User: What chemical problem does this site on TsaE, a tRNA threonylcarbamoyladenosine biosynthesis protein from Chloroflexota, pose for an 81-residue minibinder?

Target: MSEISLTYLSRSPAQTEQIGARLGALLQTGDVLCLIGDLGAGKTAFARGVAAGWGSTTPVTSPTFVLIHEHQRVTDTTRLQHLDAYRLERLEDAVMLGLEDIFAGANVVIIEWADRIAPLLPEDRLWIEFAHVPEDDQARQLILSAYGQRSTALLKALKEALHL

Starting binder: MTAMERKLRRIAERYLRRFQRDVEEMGRKHRRGEATTEEVEKFFRQYQAGASIFDKTDLDKGDVRRVLERAQETIDRVRRQ

Folding the sequences together gives this model.
């Protein structure tokens, strides 16, 4: 199914951001991160971490395109596109956003609620499931599953960076 | 058919072909002991999340039905083992 997977127990929102940042530092153009989980499961904290680790210098401002937040960094012209698909009700709406062009362009893409737009996702992606831990309201279980050659290499690099 | 409807049809056809290929591969992996029953079930849940797009296109429903039937046969065999 996925070629490899990693299960990671985060003990706090800060730890969720930290693993996000470790992954962010490893991202390359064309990488797609798919975040799946219930409201409050840590997806946004993880996405903030990823943007920070990737090197985002983008100020927190109100862009005209409310569903996609574009990040820049100083080292190159690659963009990090952060989409929250929670309010997308139909695949037509996702198509109208131009996601296929975004996937094809010089972008790293991170998608919260990615299961809502599954038919639009590229085959090569990193699929990250977030779950609450019943006995600990600060803890989250992350299950990372790599699909495709590049995302498999990415997850292996993350495992090495975490000494797992 | 509108430009949007044609694009949605192409997306659905690509997704259906990917699903069919992955069902066959997952069945082989499970027979070889390279995938657990839990991994097969997770795979099917992920693809089922996108299945509603098939209702929004004019794909040949026989093709969709055949792919879904083969997928169900695979999961049933996996569950028996």
């Amino acid at each position: 199914m996925s070629e490899i997977s990693l299960t990671y127990l985060s003990r706090s929102p800060a730890q969720t951001e930290q693993i996000g940042a470790r992954l962010g530092a490893l991202l390359q153009t064309g990488d797609v991160l798919c975040l799946i989980g219930d409201l409050g499961a840590g997806k946004t904290a993880f996405a903030r971490g990823v943007a920070a680790g990737w090197g985002s210098t983008t100020p927190v401002t109100s862009p005209t395109f409310v569903l996609i937040h574009e990040h820049q960094r100083v080292t190159d012209t690659t963009r990090l596109q952060h989409l929250d698909a929670y309010r997308l009700e139909r695949l037509e709406d996702a198509v109208m956003l131009g996601l296929e062009d975004i996937f094809a362009g010089a972008n790293v893409v991170i998608i919260e609620w990615a299961d809502r737009i599954a038919p639009l996702l590229p085959e090569d992606r990193l699929w990250i499931e977030f779950a609450h831990v019943p006995e600990d309201d600060q803890a989250r279980q992350l299950i990372l599953s790599a699909y495709g050659q590049r995302s498999t290499a990415l997850l292996k690099a993350l495992k090495e960076a975490l000494h797992l | 058919m509108t430009a949007m409807e044609r694009k949605l049809r192409r997306i659905a056809e690509r997704y259906l072909r990917r699903f069919q290929r992955d069902v066959e591969e997952m069945g082989r992996k499970h027979r070889r002991g390279e995938a657990t029953t839990e991994e097969v079930e997770k795979f099917f849940r992920q693809y089922q999340a996108g299945a509603s797009i098939f209702d929004k296109t004019d794909l040949d429903k026989g093709d969709v039905r055949r792919v879904l039937e083969r997928a169900q046969e695979t999961i049933d065999r996996v569950r028996r083992q």

Reply: The site mixes exposed nonpolar side chains with charged ones, many of them glutamates. The binder's first two helices have to cover the nonpolar surface while leaving those charges either paired or in water. All structures and binding effects described here are inferred by computation, not observed.

User: Call the best binder so far the template. What does the substitution Lys29Arg do to the starting one?

Reply: Predicted affinity is essentially unchanged. In helix 1, Lys29 grazes target Met1, whereas arginine hydrogen-bonds to the backbone of target Ser2, and binder Glu25 gains contact with Met1. These additions at the target's possibly flexible terminus seem to count for little, so lysine stays.

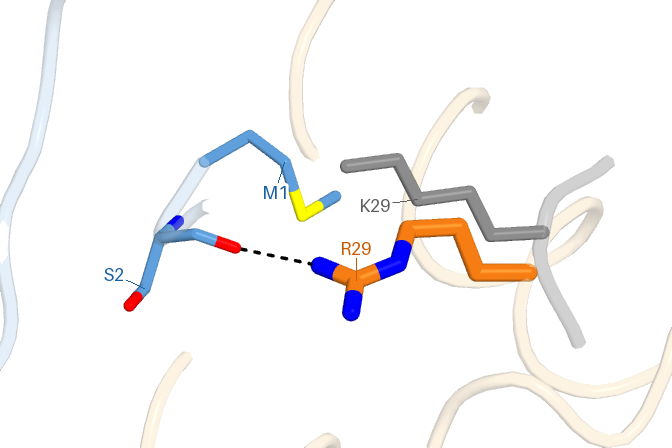
Lys29Arg beside target Met1 and Ser2, with the old side chain gray, the new one orange and target residues blue. Each close-up shows one of several predicted models, with close polar atoms joined by dashes; the text goes by what most predictions agree on, which may be fewer bonds.

User: What about Leu8Lys?

Reply: Predicted affinity falls. Leu8, in helix 1, rests against target Leu91 and Glu92. Lysine trades that packing for a salt bridge to Glu92, which probably fails to repay the lost nonpolar contact.

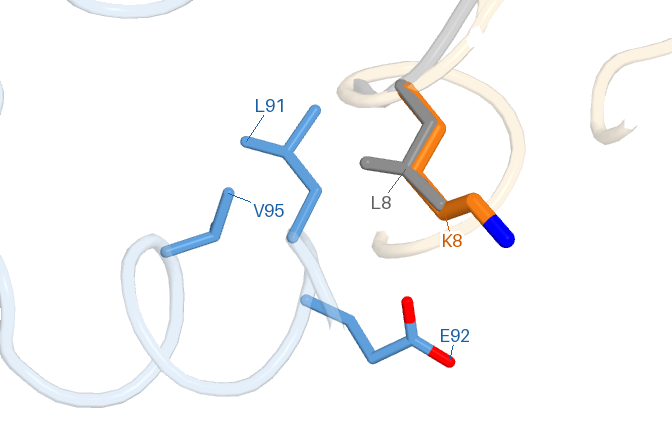
Leu8Lys near target Leu91, Glu92 and Val95.

User: And Met4Arg with Arg18His?

Reply: This helix 1 pair is expected to reduce affinity greatly. Met4 normally covers target Glu92, Val95 and Met96, while Arg18 pairs with target Glu123 and hydrogen-bonds to the Leu121 backbone. The altered binder cannot be placed reliably, so its contacts are unknown, and either substitution could be responsible.

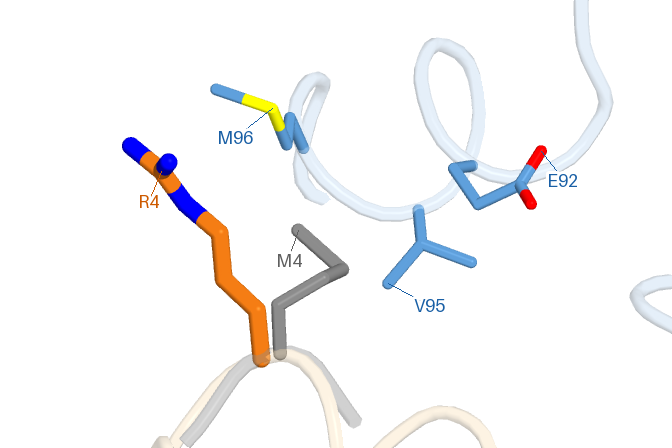
Met4Arg with target Glu92, Val95 and Met96.

User: How do Met4Glu and Ala49Thr fare?

Reply: They lower predicted affinity. Of methionine's target partners, Glu4 keeps only Met96, while Thr49 in helix 2 makes fuller contact with target Asp115 than alanine does. Lost packing and an added acid near target Glu92 are plausible causes, though neither substitution is isolated.

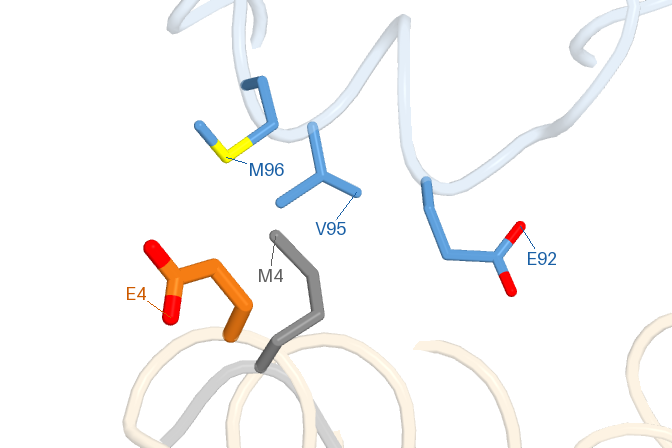
Met4Glu beside target Glu92, Val95 and Met96.

User: What happens with Leu8Tyr and Ile11Val?

Reply: Predicted affinity falls. Tyr8 adds target Val95 to leucine's contacts, and Val11, also in helix 1, still meets target Pro119 and Leu120. The contacts alone do not explain the decline; the ring may fit awkwardly, or the shorter valine may pack loosely.

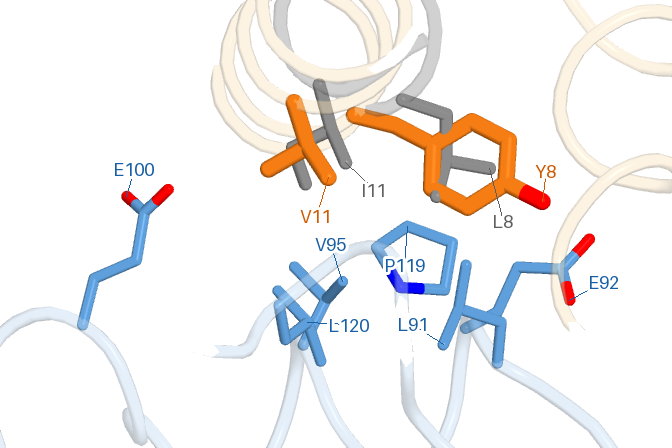
Leu8Tyr and Ile11Val among target Leu91, Glu92, Val95, Pro119 and Leu120.

User: And Ile53Leu?

Reply: Predicted affinity rises sharply, and this design becomes the template. In helix 2, Ile53 lies against target Leu91 and Pro119. Leucine keeps both and also reaches target Arg116. Moving the branch one carbon farther from the backbone probably improves the fit, and leucine generally suits helices better.

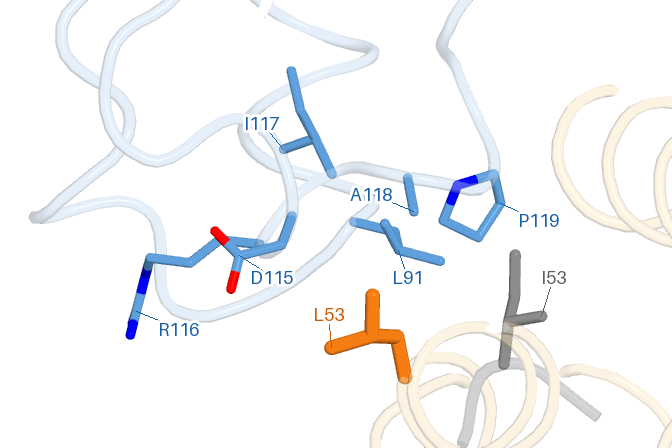
Ile53Leu with target Leu91, Arg116 and Pro119.

User: What do Tyr15Phe and Leu53Met do to that template?

Reply: They are expected to reduce affinity, so the template stands. Phe15 in helix 1 still touches target Pro119, and Met53 retains leucine's partners, leaving no clear explanation in the contacts. The missing hydroxyl or methionine's greater flexibility could matter.

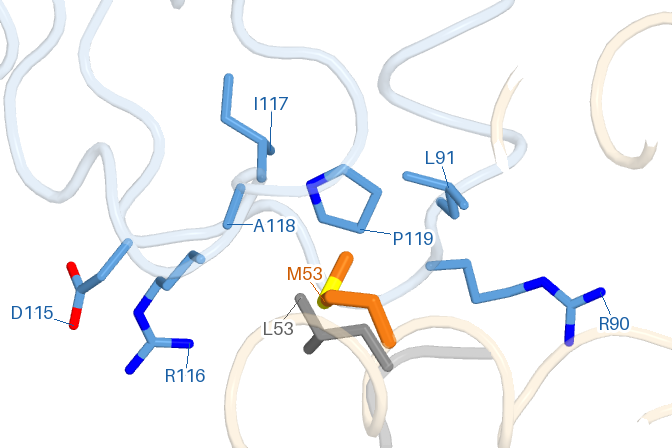
Leu53Met near target Leu91, Arg116 and Pro119.

User: How about Gln46Phe?

Reply: Predicted affinity drops. Gln46 in helix 2 only brushes target Trp127, whereas phenylalanine lies against Ala118, Arg125 and Trp127. Further contacts appear elsewhere, but binder Phe54 loses target Leu91 and Pro119. The ring may shift the helix away from that more valuable patch.

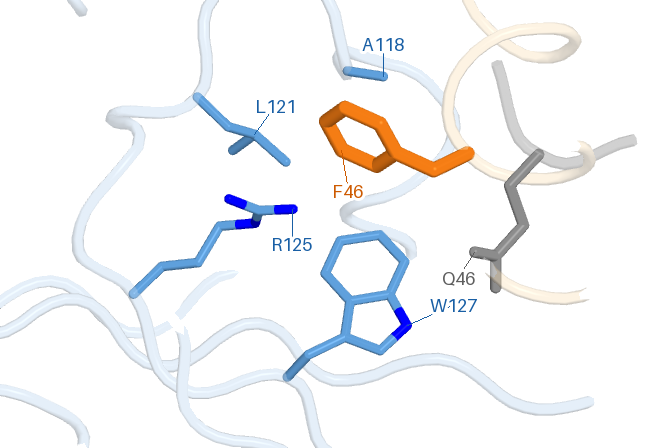
Gln46Phe beside target Ala118, Arg125 and Trp127.

User: What follows from Arg21Gly?

Reply: Predicted affinity falls steeply. Arg21 forms a salt bridge with target Glu123, and glycine has no lasting contact. Losing that charge pair probably hurts, and glycine may also destabilize helix 1.

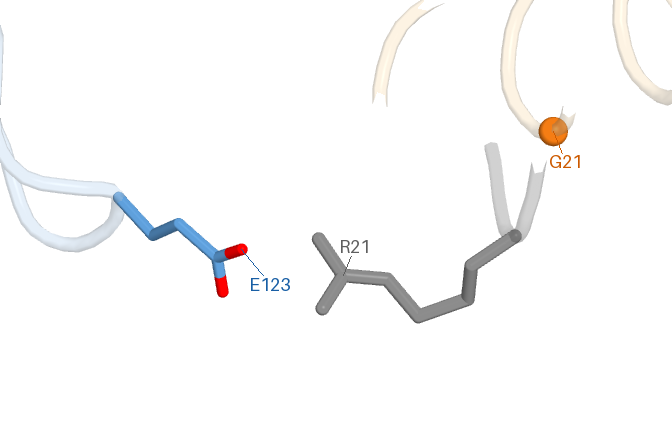
Arg21Gly opposite target Glu123.

User: And Ala51Leu together with Asp58His?

Reply: The pair is expected to enhance affinity, and both enter the template. Position 51 in helix 2 has no persistent target contact either way, and loop position 58 just skims target Glu92 before and after. Binder Arg10 even loses a salt bridge to target Glu100, so the contacts leave this gain unexplained.

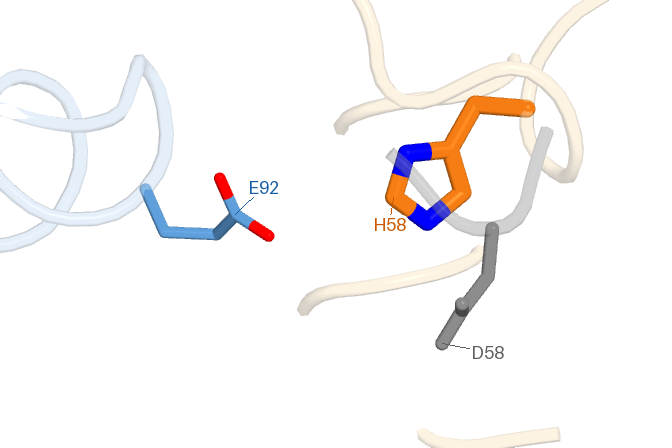
Asp58His near target Glu92, with the old binder overlaid on the new pose.

User: What does Glu39Val do?

Reply: Predicted affinity holds about level. Neither side chain engages the target consistently from this helix 2 position. Binder Phe43 gains contact with target Tyr147 without evident benefit, and Glu39 stays.

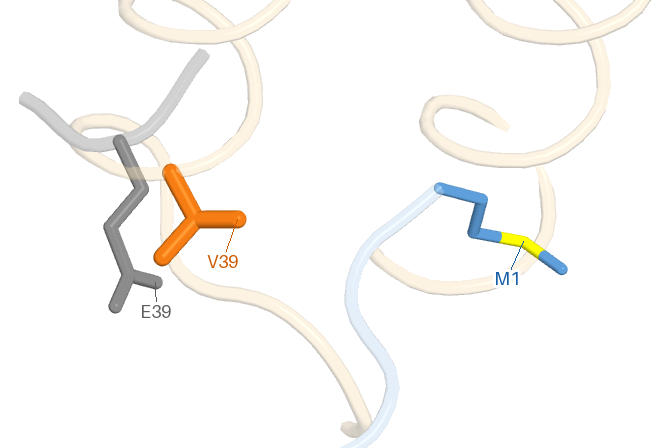
Glu39Val shown with target Met1.

User: What about Val23Ala with His58Asp?

Reply: Predicted affinity rises, making this the template. Position 23 in helix 1 remains off the interface. Where histidine skims target Glu92, the restored Asp58 makes a backbone hydrogen bond to it, despite their like charges, and a salt bridge to target Arg90. Binder Lys56 also gains a backbone hydrogen bond to Arg90. Asp58 lacks these bonds in the earlier template, so Ala23 and Leu51 may help position the loop, although their separate effects are unknown.

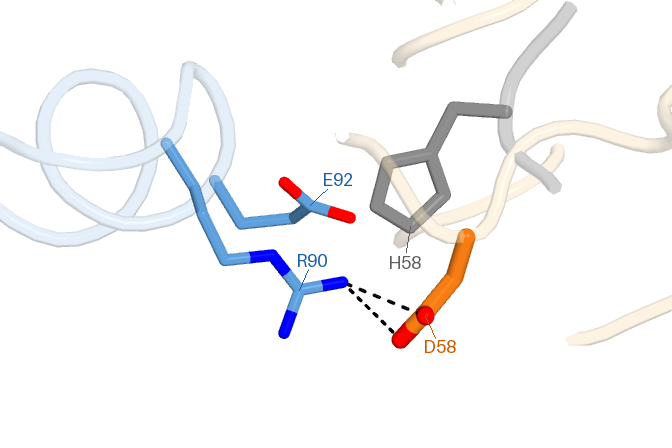
His58Asp beside target Arg90 and Glu92, with the old binder overlaid on the new pose.

User: How does a design with Tyr15Ser and Asp58Asn compare?

Reply: Its predicted affinity is far lower. Ser15 keeps target Pro119 but loses Ala118, while neutral Asn58 gives up the bonds to target Arg90 and Glu92. Binder Met4 and Asp22 also lose packing contacts. Removing the ring and removing the charge could both contribute.

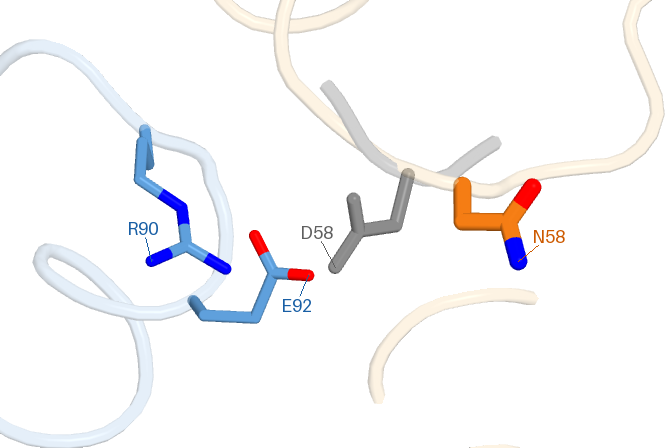
Asp58Asn with target Arg90 and Glu92.

User: And Tyr15Phe with Leu53Pro?

Reply: A large fall in affinity is predicted. Phe15 loses target Ala118 and Pro53 loses target Arg116, although binder Leu8 gains target Leu91. Proline lacks the backbone hydrogen that a helix uses for bonding and may distort helix 2, but its share of the loss is not isolated.

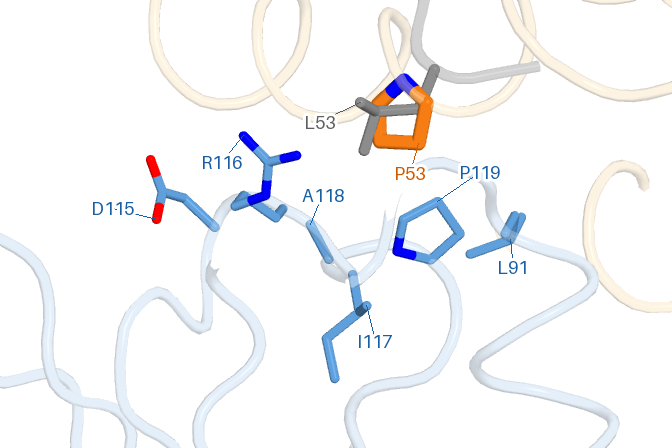
Leu53Pro among target Leu91, Arg116 and Pro119.

User: What is the effect of Ser52Ala?

Reply: Predicted affinity hardly moves, and serine stays. Neither residue maintains contact with the target, suggesting that this helix 2 hydroxyl matters little.

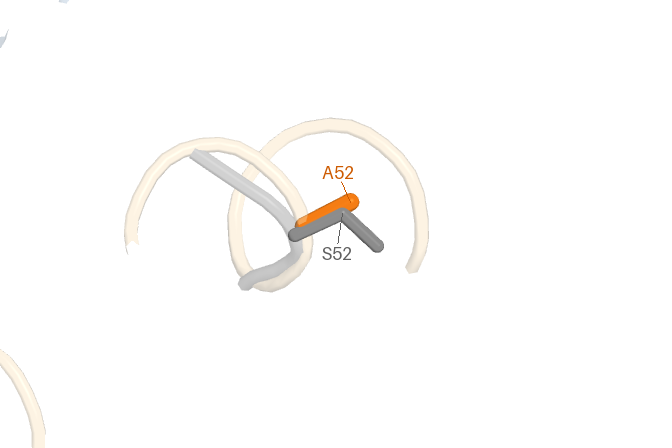
Ser52Ala, with no target residue close enough to draw.

User: What about Glu25Met and Lys56Asp?

Reply: Affinity is expected to remain similar, so neither is kept. Position 25 still rests on target Met1, and position 56 retains its backbone hydrogen bond to target Arg90. A bond made through the backbone plausibly tolerates the reversed side-chain charge.

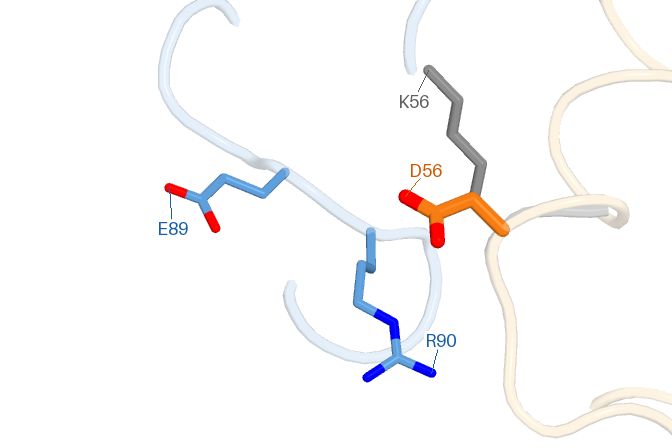
Lys56Asp near target Glu89 and Arg90.

User: And Lys7Leu with Asp58Tyr?

Reply: Predicted affinity falls heavily. In helix 1, Leu7 preserves lysine's contact with target Val95 but loses its salt bridge to Glu100. Tyr58 leans on target Glu92 without aspartate's hydrogen bond or its bridge to Arg90. Packing seems a poor replacement for these charge pairs, though either substitution could dominate.

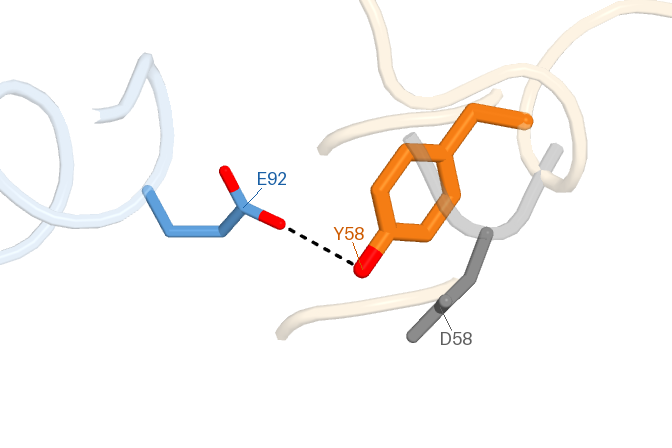
Asp58Tyr beside target Glu92, with the old binder overlaid on the new pose.

User: Which design is best overall?

Reply: The template carrying Val23Ala, Ala51Leu and Ile53Leu, with position 58 back at aspartate. Its predicted affinity is far above that of the start, and its interface is modelled with confidence.

Final binder: MTAMERKLRRIAERYLRRFQRDAEEMGRKHRRGEATTEEVEKFFRQYQAGLSLFDKTDLDKGDVRRVLERAQETIDRVRRQ

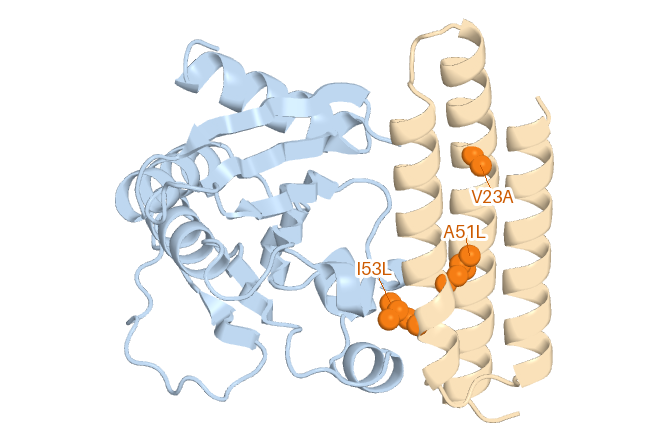
The final complex, with the target pale blue, the binder pale orange and side chains that differ from the start as orange spheres.

User: What does this target want from a binder?

Reply: The predictions favor well-fitted nonpolar side chains at the center. The clearest case is binder Leu53 against target Leu91, Arg116 and Pro119, with binder Phe54 alongside. From helix 1, Met4, Leu8, Ile11 and Tyr15 extend that cover across target Glu92, Val95, Met96, Ala118, Pro119 and Leu120.

Around this patch, they favor complementary charges: binder Arg18 and Arg21 at target Glu123, binder Lys7 at target Glu100, and binder Asp58 at target Arg90. Of these, only Arg21 is tested alone. Binder Ala23 and Leu51 may offer indirect support.

The predictions argue against lysine at binder position 8, glycine at 21 and phenylalanine at 46. Less directly, paired substitutions warn against charge at 4, a small residue at 15 and proline at 53. Extra contacts at the edges appear less valuable than preserving the central packing and its surrounding salt bridges.